# Questions on a Minibinder for a Starfish Phosphatase

The target is the low molecular weight phosphotyrosine protein phosphatase from Acanthaster planci.

Target sequence: MAESTSMSRKSVLFVCLGNTCRSPLAENMLCHMLEEKGVLADWKVDSAAISDYMVGCEVNPSSNHQLEKNGIKRSQHRAKQITLEDYENFHYIFGFDEYILEHLMKWKPASSTSLIRLLGDLDPESDRIIADPYYIGDDAAFEKVFAQCKRCLEVFVEEVLGKCKT

Starting binder sequence: MTEEFIFRGYKVIVKPEPYNEKLVIIQIVVTDLKTGREKEFLIPGLKDDPNPYEFVEKALDRVEENQ

In silico complex, binder last:
Amino acid sequence: MAESTSMSRKSVLFVCLGNTCRSPLAENMLCHMLEEKGVLADWKVDSAAISDYMVGCEVNPSSNHQLEKNGIKRSQHRAKQITLEDYENFHYIFGFDEYILEHLMKWKPASSTSLIRLLGDLDPESDRIIADPYYIGDDAAFEKVFAQCKRCLEVFVEEVLGKCKT
Amino acid sequence: MTEEFIFRGYKVIVKPEPYNEKLVIIQIVVTDLKTGREKEFLIPGLKDDPNPYEFVEKALDRVEENQ
Repeated sequence: MAESTSMSRKSVLFVCLGNTCRSPLAENMLCHMLEEKGVLADWKVDSAAISDYMVGCEVNPSSNHQLEKNGIKRSQHRAKQITLEDYENFHYIFGFDEYILEHLMKWKPASSTSLIRLLGDLDPESDRIIADPYYIGDDAAFEKVFAQCKRCLEVFVEEVLGKCKT
Repeated sequence: MTEEFIFRGYKVIVKPEPYNEKLVIIQIVVTDLKTGREKEFLIPGLKDDPNPYEFVEKALDRVEENQ
């Protein structure tokens, strides 16, 4: 009994470089999917950055455009940096590229049981890296990010909510 | 090109790391020489604008704001 302490398995943190483009988009998308399944109230979903250079900034307008274009409610999220407490509060921690993943693993406390993964590892099309769209600057880059997140999160939702069998 | 120097009472290590086609990430590690406290900053920058020292001054300002 004394060694059995765990965070809720229904908790997800998305982490990108600046927390304005990729991770808020994925956060809102997962919330939308869980709401459609009627289970959002059981889940904790959030996003953060490995860098503090954008802390306090709003979600990028191009990410919000992708959400709105696809009928997904956007949040009033402000960029924030990941903390050590996040490794205690979130069971799933998803990075978007190898640089982010490496830092997430480097900073993980030895006591944490969080599962740290690339979100893109779930992609049935094996497009593992969800590249930073900010410095590309066009809608096509953000559309690609949206499509990659959608494929990965559809797989994730099926895995964590169970597959329907007949 | 890792650089190391003393500035404003701090030991500063600056290490640019590749990130993608357009960006480097500049790792800045600041050690207060009086206390030994260390803080790390990760600052994205364009590959064709490699002026990490501007970011060092901002990083030190943030360290000093926590006093």

Nothing here has been tested in an assay: the structures, and every effect on binding, are a model's predictions.

## 1. N20T/L23A/F41H

Problem: The starting design is the first baseline. Three changes fall on its strands. Binder Asn20 only grazes target Asp132, Leu23 rests against target Tyr135, and Phe41 sits at the edge of target Asp52. In terms of binding, is the N20T/L23A/F41H mutant an improvement or a regression over the baseline?

Solution: Neither; it is predicted to perform on par, and the baseline stands. Ala23 still reaches Tyr135, His41 stays at the fringe of Asp52, and Thr20 has no lasting contact. Probably none of the three old side chains is critical here, though changes made together could offset one another.

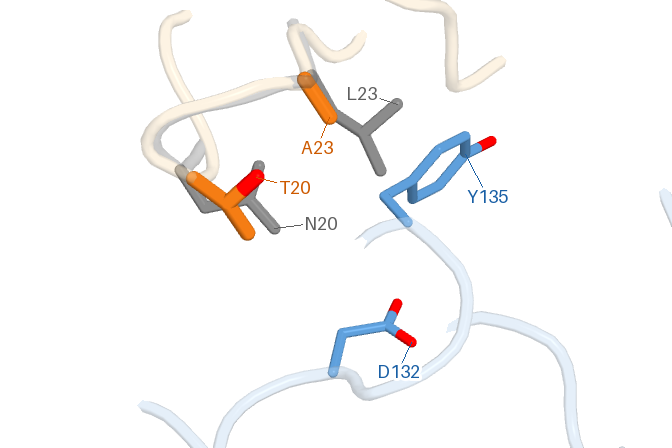
Close-up of N20T and L23A, with old side chains gray, new ones orange, and target residues Asp132 and Tyr135 blue. In every panel, a dashed line is a polar contact in that particular model; the discussion ignores those that don't recur across predictions.

## 2. L42T/P44W

Problem: Both positions are on strand 4. Binder Leu42 nestles against target Ile50, His103 and Trp107, and its backbone hydrogen-bonds to Ser51. Binder Pro44 lies against target Leu17 and Tyr53. In a hypothetical where the baseline acquires L42T/P44W, which direction would binding move?

Solution: Sharply downward, the model predicts, so the baseline stays. The mutant has no reliably placed interface, so there are no new contacts to read. Threonine is smaller and more polar than leucine and tryptophan far bulkier than proline, so either change could plausibly do harm; the pair cannot be separated.

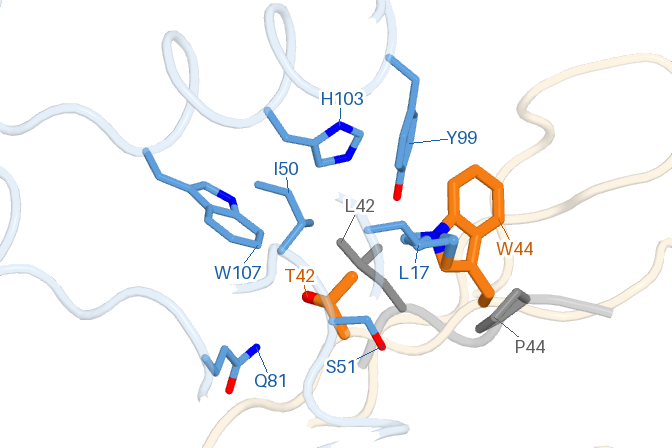
Close-up of L42T and P44W, with target residues including Leu17, Ile50, His103 and Trp107.

## 3. E40K/L42I

Problem: Binder Glu40, on strand 4, forms a salt bridge with target Lys106. Its neighbor Leu42 fills the space beside Ile50, His103 and Trp107, with a backbone hydrogen bond to Ser51. If we introduced E40K/L42I, should we expect the binder to improve?

Solution: No, a decline is expected, a plain one, and the mutant is dropped. Lys40 has no steady partner. Ile42 keeps the backbone bond and touches Ser51 and Trp107, but no longer Ile50 or His103. Binder Arg62 gains hydrogen bonds to the backbone of Asp52 and Tyr53, while Glu17 loses its packing on Tyr99. A likely contributor is charge: lysine facing Lys106 replaces attraction with repulsion.

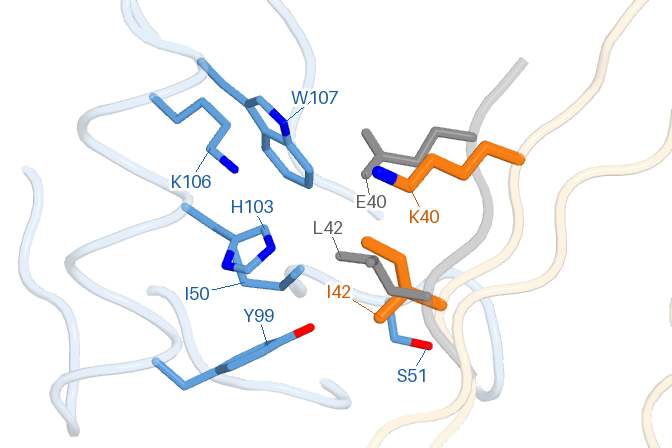
Close-up of E40K and L42I, with target residues including Ile50, His103, Lys106 and Trp107.

## 4. K22Y/Q27D

Problem: Binder Lys22, in a loop, lies along target Tyr135. Binder Gln27, on strand 3, has only marginal contact with target Lys106. In terms of binding, is the K22Y/Q27D mutant an improvement or a regression over the baseline?

Solution: An improvement, by the model's estimate, and this mutant becomes the baseline. Tyr22 now covers Ile136 as well as Tyr135, and Asp27 sits loosely near His103 and Lys106. An aromatic ring probably suits the Tyr135 surface better than a lysine chain, and an acid near Lys106 is also favorable in charge. The shares of the two changes are unknown.

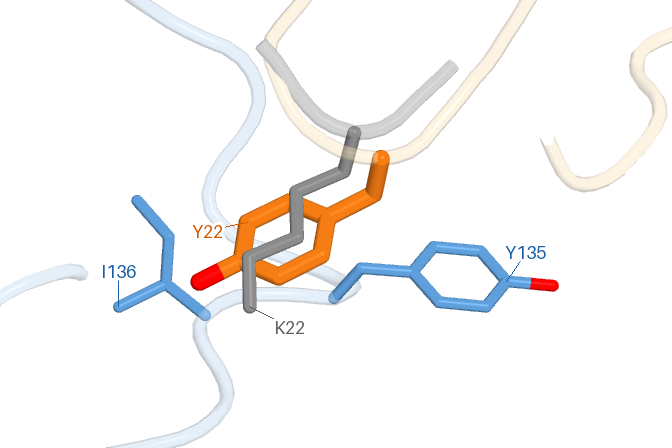
Close-up of K22Y, with target residues Tyr135 and Ile136.

## 5. Y19F/L23Y

Problem: Binder Tyr19, on strand 2, packs among target Leu17, Asp97 and Tyr99 and hydrogen-bonds to Arg22 and Asp97. Binder Leu23 leans on Tyr135. In a hypothetical where the baseline acquires Y19F/L23Y, which direction would binding move?

Solution: Steeply downward, most likely, so the baseline is kept. The model cannot place this mutant with confidence, which leaves its contacts unknown. Phenylalanine lacks tyrosine's hydroxyl, so the loss of polar bonding at position 19 may matter, but the larger residue at 23 could equally contribute.

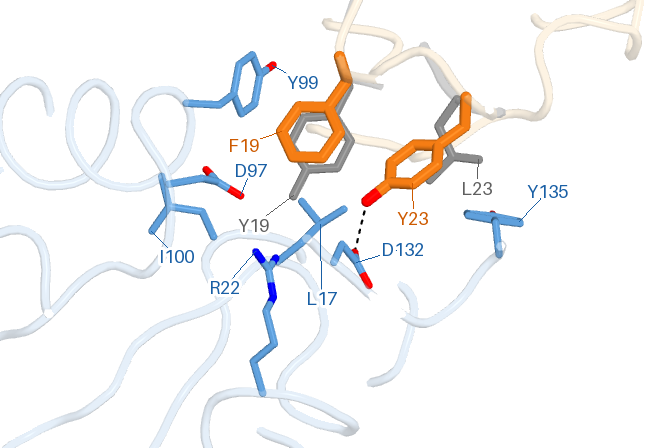
Close-up of Y19F and L23Y, with target residues including Arg22, Asp97, Tyr99 and Tyr135.

## 6. Y19F/F41Y/R62A

Problem: Tyr19 again holds its place beside Leu17, Asp97 and Tyr99, bonded to Arg22 and Asp97. Phe41 skims Asp52, and binder Arg62, on the helix, forms a salt bridge with that same aspartate. If we introduced Y19F/F41Y/R62A, should we expect the binder to improve?

Solution: No, the prediction is a large decline, and the mutant is set aside. Phe19 still meets Leu17 and Tyr99, and now Asp132, but its hydrogen bonds are gone. Tyr41 and Ala62 hold nothing steadily. The likely cost is lost polar and charged bonding, at position 19, position 62 or both.

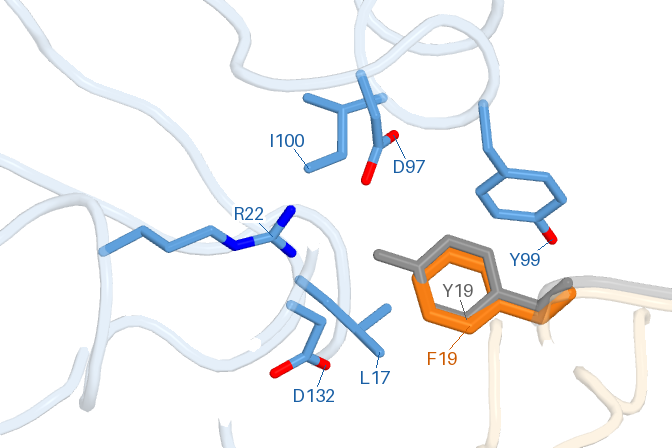
Close-up of Y19F, with target residues including Leu17, Arg22, Asp97 and Asp132.

## 7. N20P/I25E

Problem: Asn20 has a glancing contact with Asp132. Binder Ile25, on strand 3, presses against target Leu17 and Tyr99. In terms of binding, is the N20P/I25E mutant an improvement or a regression over the baseline?

Solution: A severe regression, according to the model; the baseline does not change. No dependable binding pose emerges. A charged glutamate is a poor match for the greasy side chain of Leu17, and proline can disrupt a strand, so either change may be responsible.

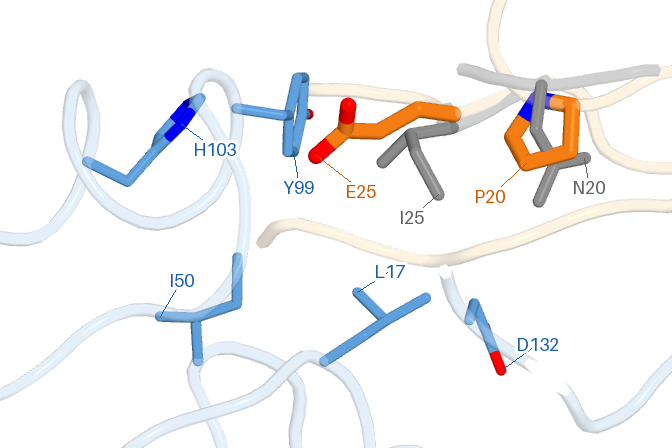
Close-up of N20P and I25E, laid onto the earlier design's pose, with target residues including Leu17, Tyr99 and Asp132.

## 8. G45Q/K58Y

Problem: Neither binder Gly45, on strand 4, nor binder Lys58, on the helix, has a steady target contact. In a hypothetical where the baseline acquires G45Q/K58Y, which direction would binding move?

Solution: Upward, most likely, and this mutant is the new baseline. Tyr58 hydrogen-bonds to target Asp52, while Gln45 still touches nothing consistently. The new polar contact probably helps, though a contribution from G45Q cannot be excluded.

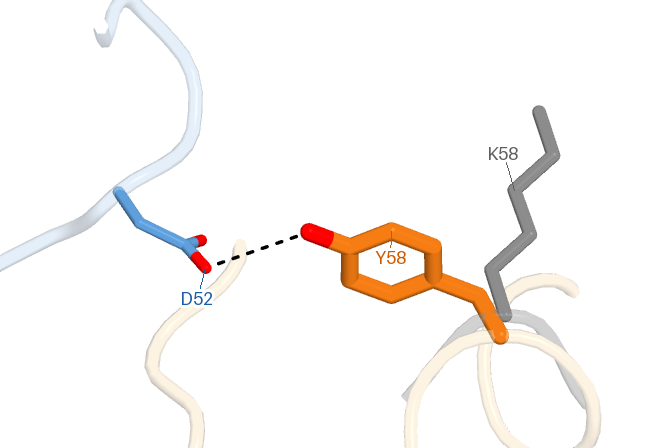
Close-up of K58Y, with target residue Asp52.

## 9. F41W/P44N

Problem: Phe41 is at the margin of Asp52, and Pro44 sits against Leu17 and Tyr53. If we introduced F41W/P44N, should we expect the binder to improve?

Solution: No, a steep decline is expected, so the change is not kept. Asn44 retains both neighbors and even adds a hydrogen bond to Ser51, while Trp41 remains peripheral. Elsewhere, however, Tyr58 and Arg62 both lose their bonds to Asp52. Losing those two polar links plausibly outweighs the gain, but which change causes it is unclear.

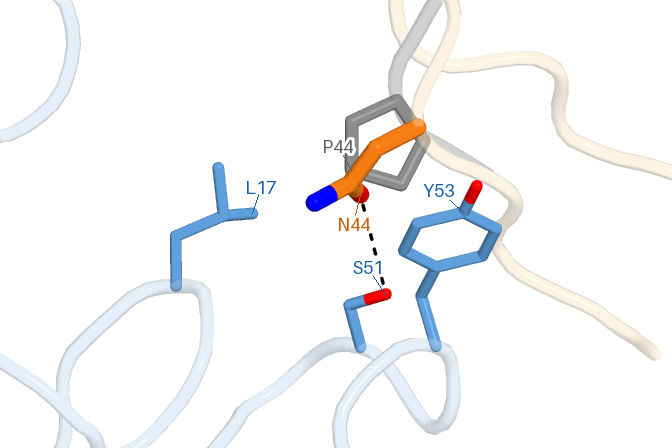
Close-up of P44N, with target residues Leu17, Ser51 and Tyr53.

## 10. N51D/F55A/R62K

Problem: Binder Asn51, in a loop, and Phe55, on the helix, have no steady target contact. Arg62 holds its salt bridge with Asp52. In terms of binding, is the N51D/F55A/R62K mutant an improvement or a regression over the baseline?

Solution: An improvement, the model predicts, and it becomes the baseline. Yet Lys62 only brushes Asp52, and Asp51 and Ala55 remain without partners. The contacts do not explain the gain.

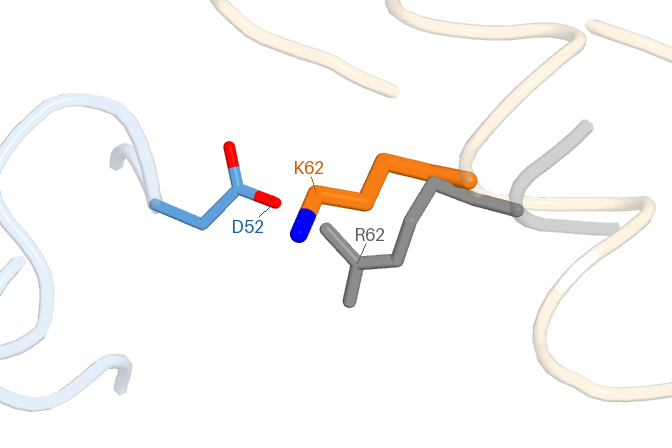
Close-up of R62K, with target residue Asp52.

## 11. I25F/D27F

Problem: Ile25 packs against Leu17 and Tyr99; Asp27 lies loosely near His103 and Lys106. In a hypothetical where the baseline acquires I25F/D27F, which direction would binding move?

Solution: Far downward, most likely, and the baseline holds. Phe25 keeps both neighbors, Phe27 is left with a faint contact to Lys106, and Glu40 loses its packing on Trp107. Phenylalanine's extra bulk, or the loss of an acid near Lys106, may be to blame.

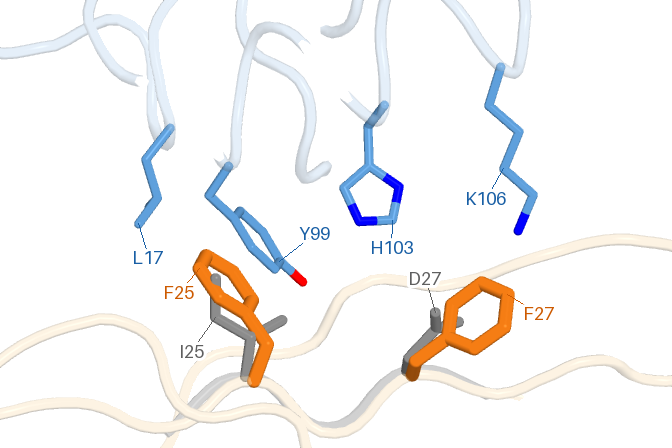
Close-up of I25F and D27F, with target residues Leu17, Tyr99, His103 and Lys106.

## 12. L23A/P50V/E65A

Problem: Leu23 touches Tyr135. Binder Pro50, in a loop, and Glu65, on the helix, have no steady contact. If we introduced L23A/P50V/E65A, should we expect the binder to improve?

Solution: No, no meaningful change is expected, and the baseline remains. Ala23 still meets Tyr135. Tyr19 gains packing and a hydrogen bond with Asp132, while Tyr58 loses its bond to Asp52; these shifts may cancel out.

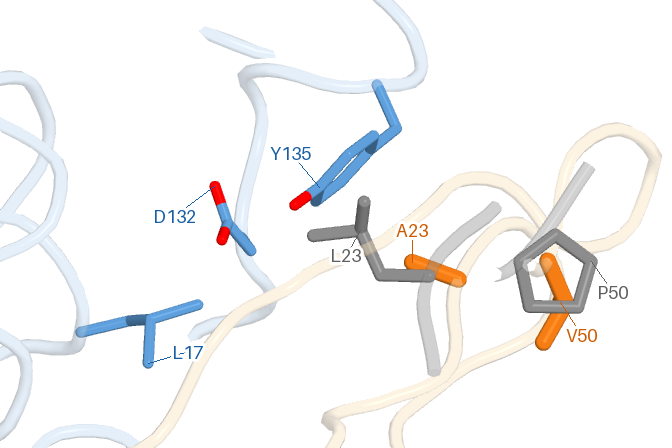
Close-up of L23A and P50V, with target residues Leu17, Asp132 and Tyr135.

## 13. K15T/V29I

Problem: Binder Lys15, on strand 2, and Val29, on strand 3, both lack steady target contacts. In terms of binding, is the K15T/V29I mutant an improvement or a regression over the baseline?

Solution: Neither; it is predicted to perform on par and is not adopted. Thr15 and Ile29 make no contact either, which fits the flat result.

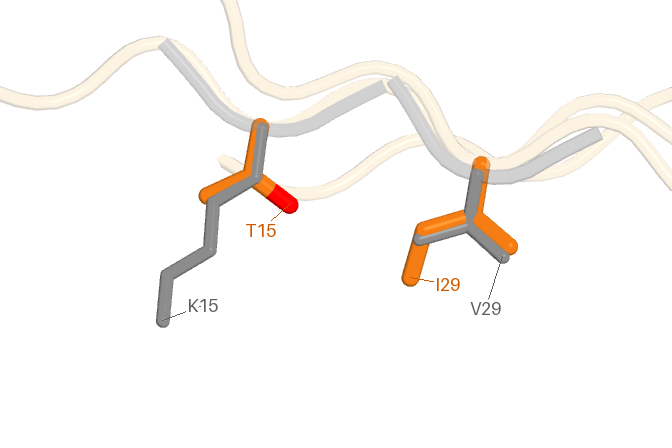
Close-up of K15T and V29I; no target residue is close enough to be drawn.

## 14. M1G/D61N

Problem: Binder Met1, at the chain's start, and Asp61, on the helix, have no steady hold on the target. In a hypothetical where the baseline acquires M1G/D61N, which direction would binding move?

Solution: Probably nowhere; the model has it staying flat, and the baseline is retained. Gly1 and Asn61 are equally without contacts, so little at the interface should differ.

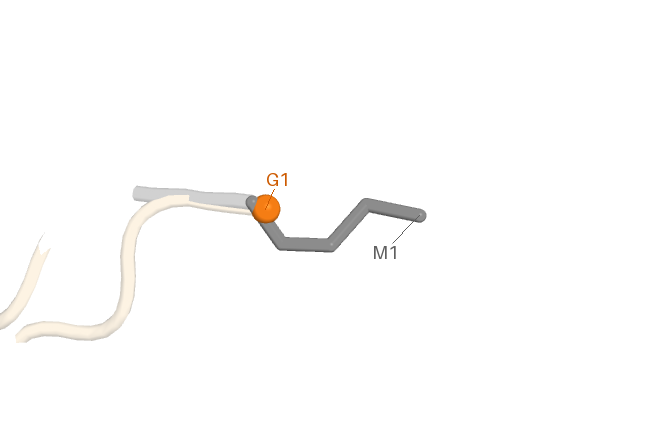
Close-up of M1G; no target residue is close enough to be drawn.

## 15. I6T/K11R

Problem: Binder Ile6, on strand 1, and Lys11, on strand 2, are both without steady target contact. If we introduced I6T/K11R, should we expect the binder to improve?

Solution: No, the model expects no meaningful change, and the baseline carries on. Thr6 and Arg11 do not reach the target, and K11R preserves the positive charge.

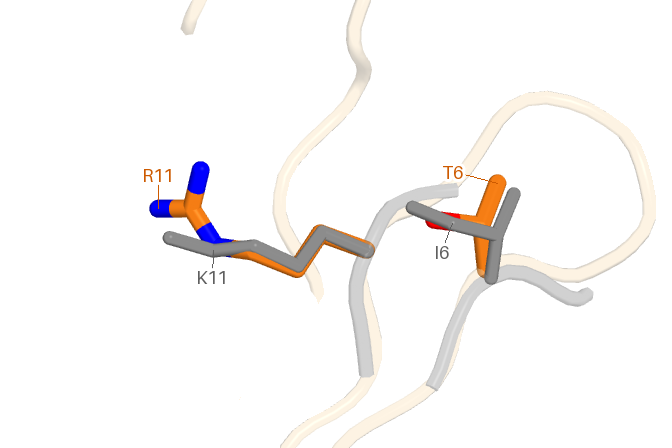
Close-up of I6T and K11R; no target residue is close enough to be drawn.

## 16. L23F/L42F

Problem: Leu23 rests on Tyr135. Leu42 packs against Ile50, His103 and Trp107, with its backbone bonded to Ser51. In terms of binding, is the L23F/L42F mutant an improvement or a regression over the baseline?

Solution: A large regression, the model predicts, so the baseline stands. Phe23 adds contact with Tyr134, and Phe42 keeps its old neighbors while adding Ser51. But Glu17 loses its hydrogen bond to Tyr99, and Glu40 loses both its bond to and its packing on Trp107. The extra bulk may disturb these neighbors.

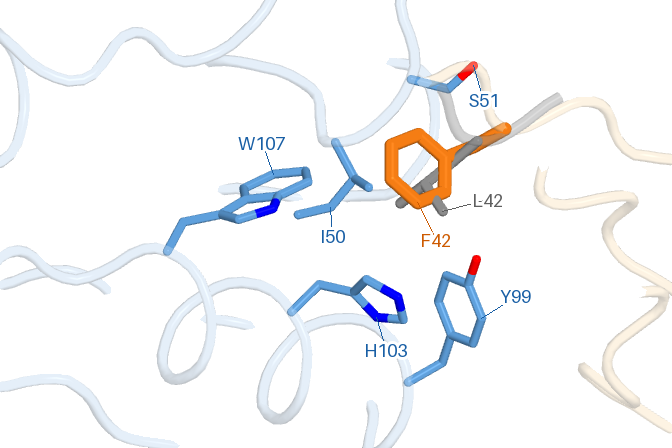
Close-up of L42F, with target residues including Ile50, Ser51, His103 and Trp107.

## The final design

The best design overall is the N51D/F55A/R62K mutant, which also carries K22Y/Q27D and G45Q/K58Y. It is predicted to bind far better than the start.

Final binder sequence: MTEEFIFRGYKVIVKPEPYNEYLVIIDIVVTDLKTGREKEFLIPQLKDDPDPYEAVEYALDKVEENQ

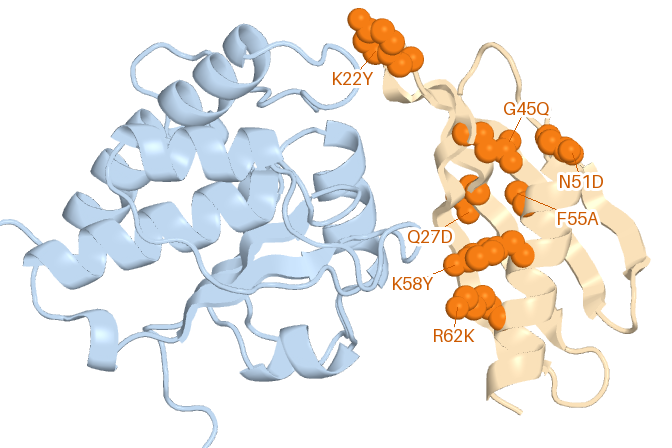
The whole final complex, target pale blue and binder pale orange, with side chains that differ from the start shown as orange spheres.

## What does this target want from a binder?

The predictions favor a compact, nonpolar center. Leu42 serves the Ile50, His103 and Trp107 region; threonine, isoleucine and phenylalanine there all appear in weaker mutants. Ile25 suits Leu17 and Tyr99, and both glutamate and phenylalanine accompany large losses. Pro44 is also best left alone, since tryptophan and asparagine fare badly. Each of these mutants carries other changes, so the blame stays shared.

Around that center, polar groups matter. Tyr19 should probably keep its hydroxyl near Arg22 and Asp97, as both Y19F mutants fall far. An acid at position 40 suits Lys106, and lysine there is best avoided. Tyrosine at 22 for Tyr135 and Ile136, and at 58 for Asp52, arrives in improved mutants, although the bond from Tyr58 can vanish without a predicted loss. Position 62 tolerates lysine in place of arginine.

Position 23 accepts alanine twice, while its larger aromatic replacements occur only in failing pairs. Changes that never reach the target, such as those at 1, 6, 11, 15, 29 and 61, are predicted to bring no gain.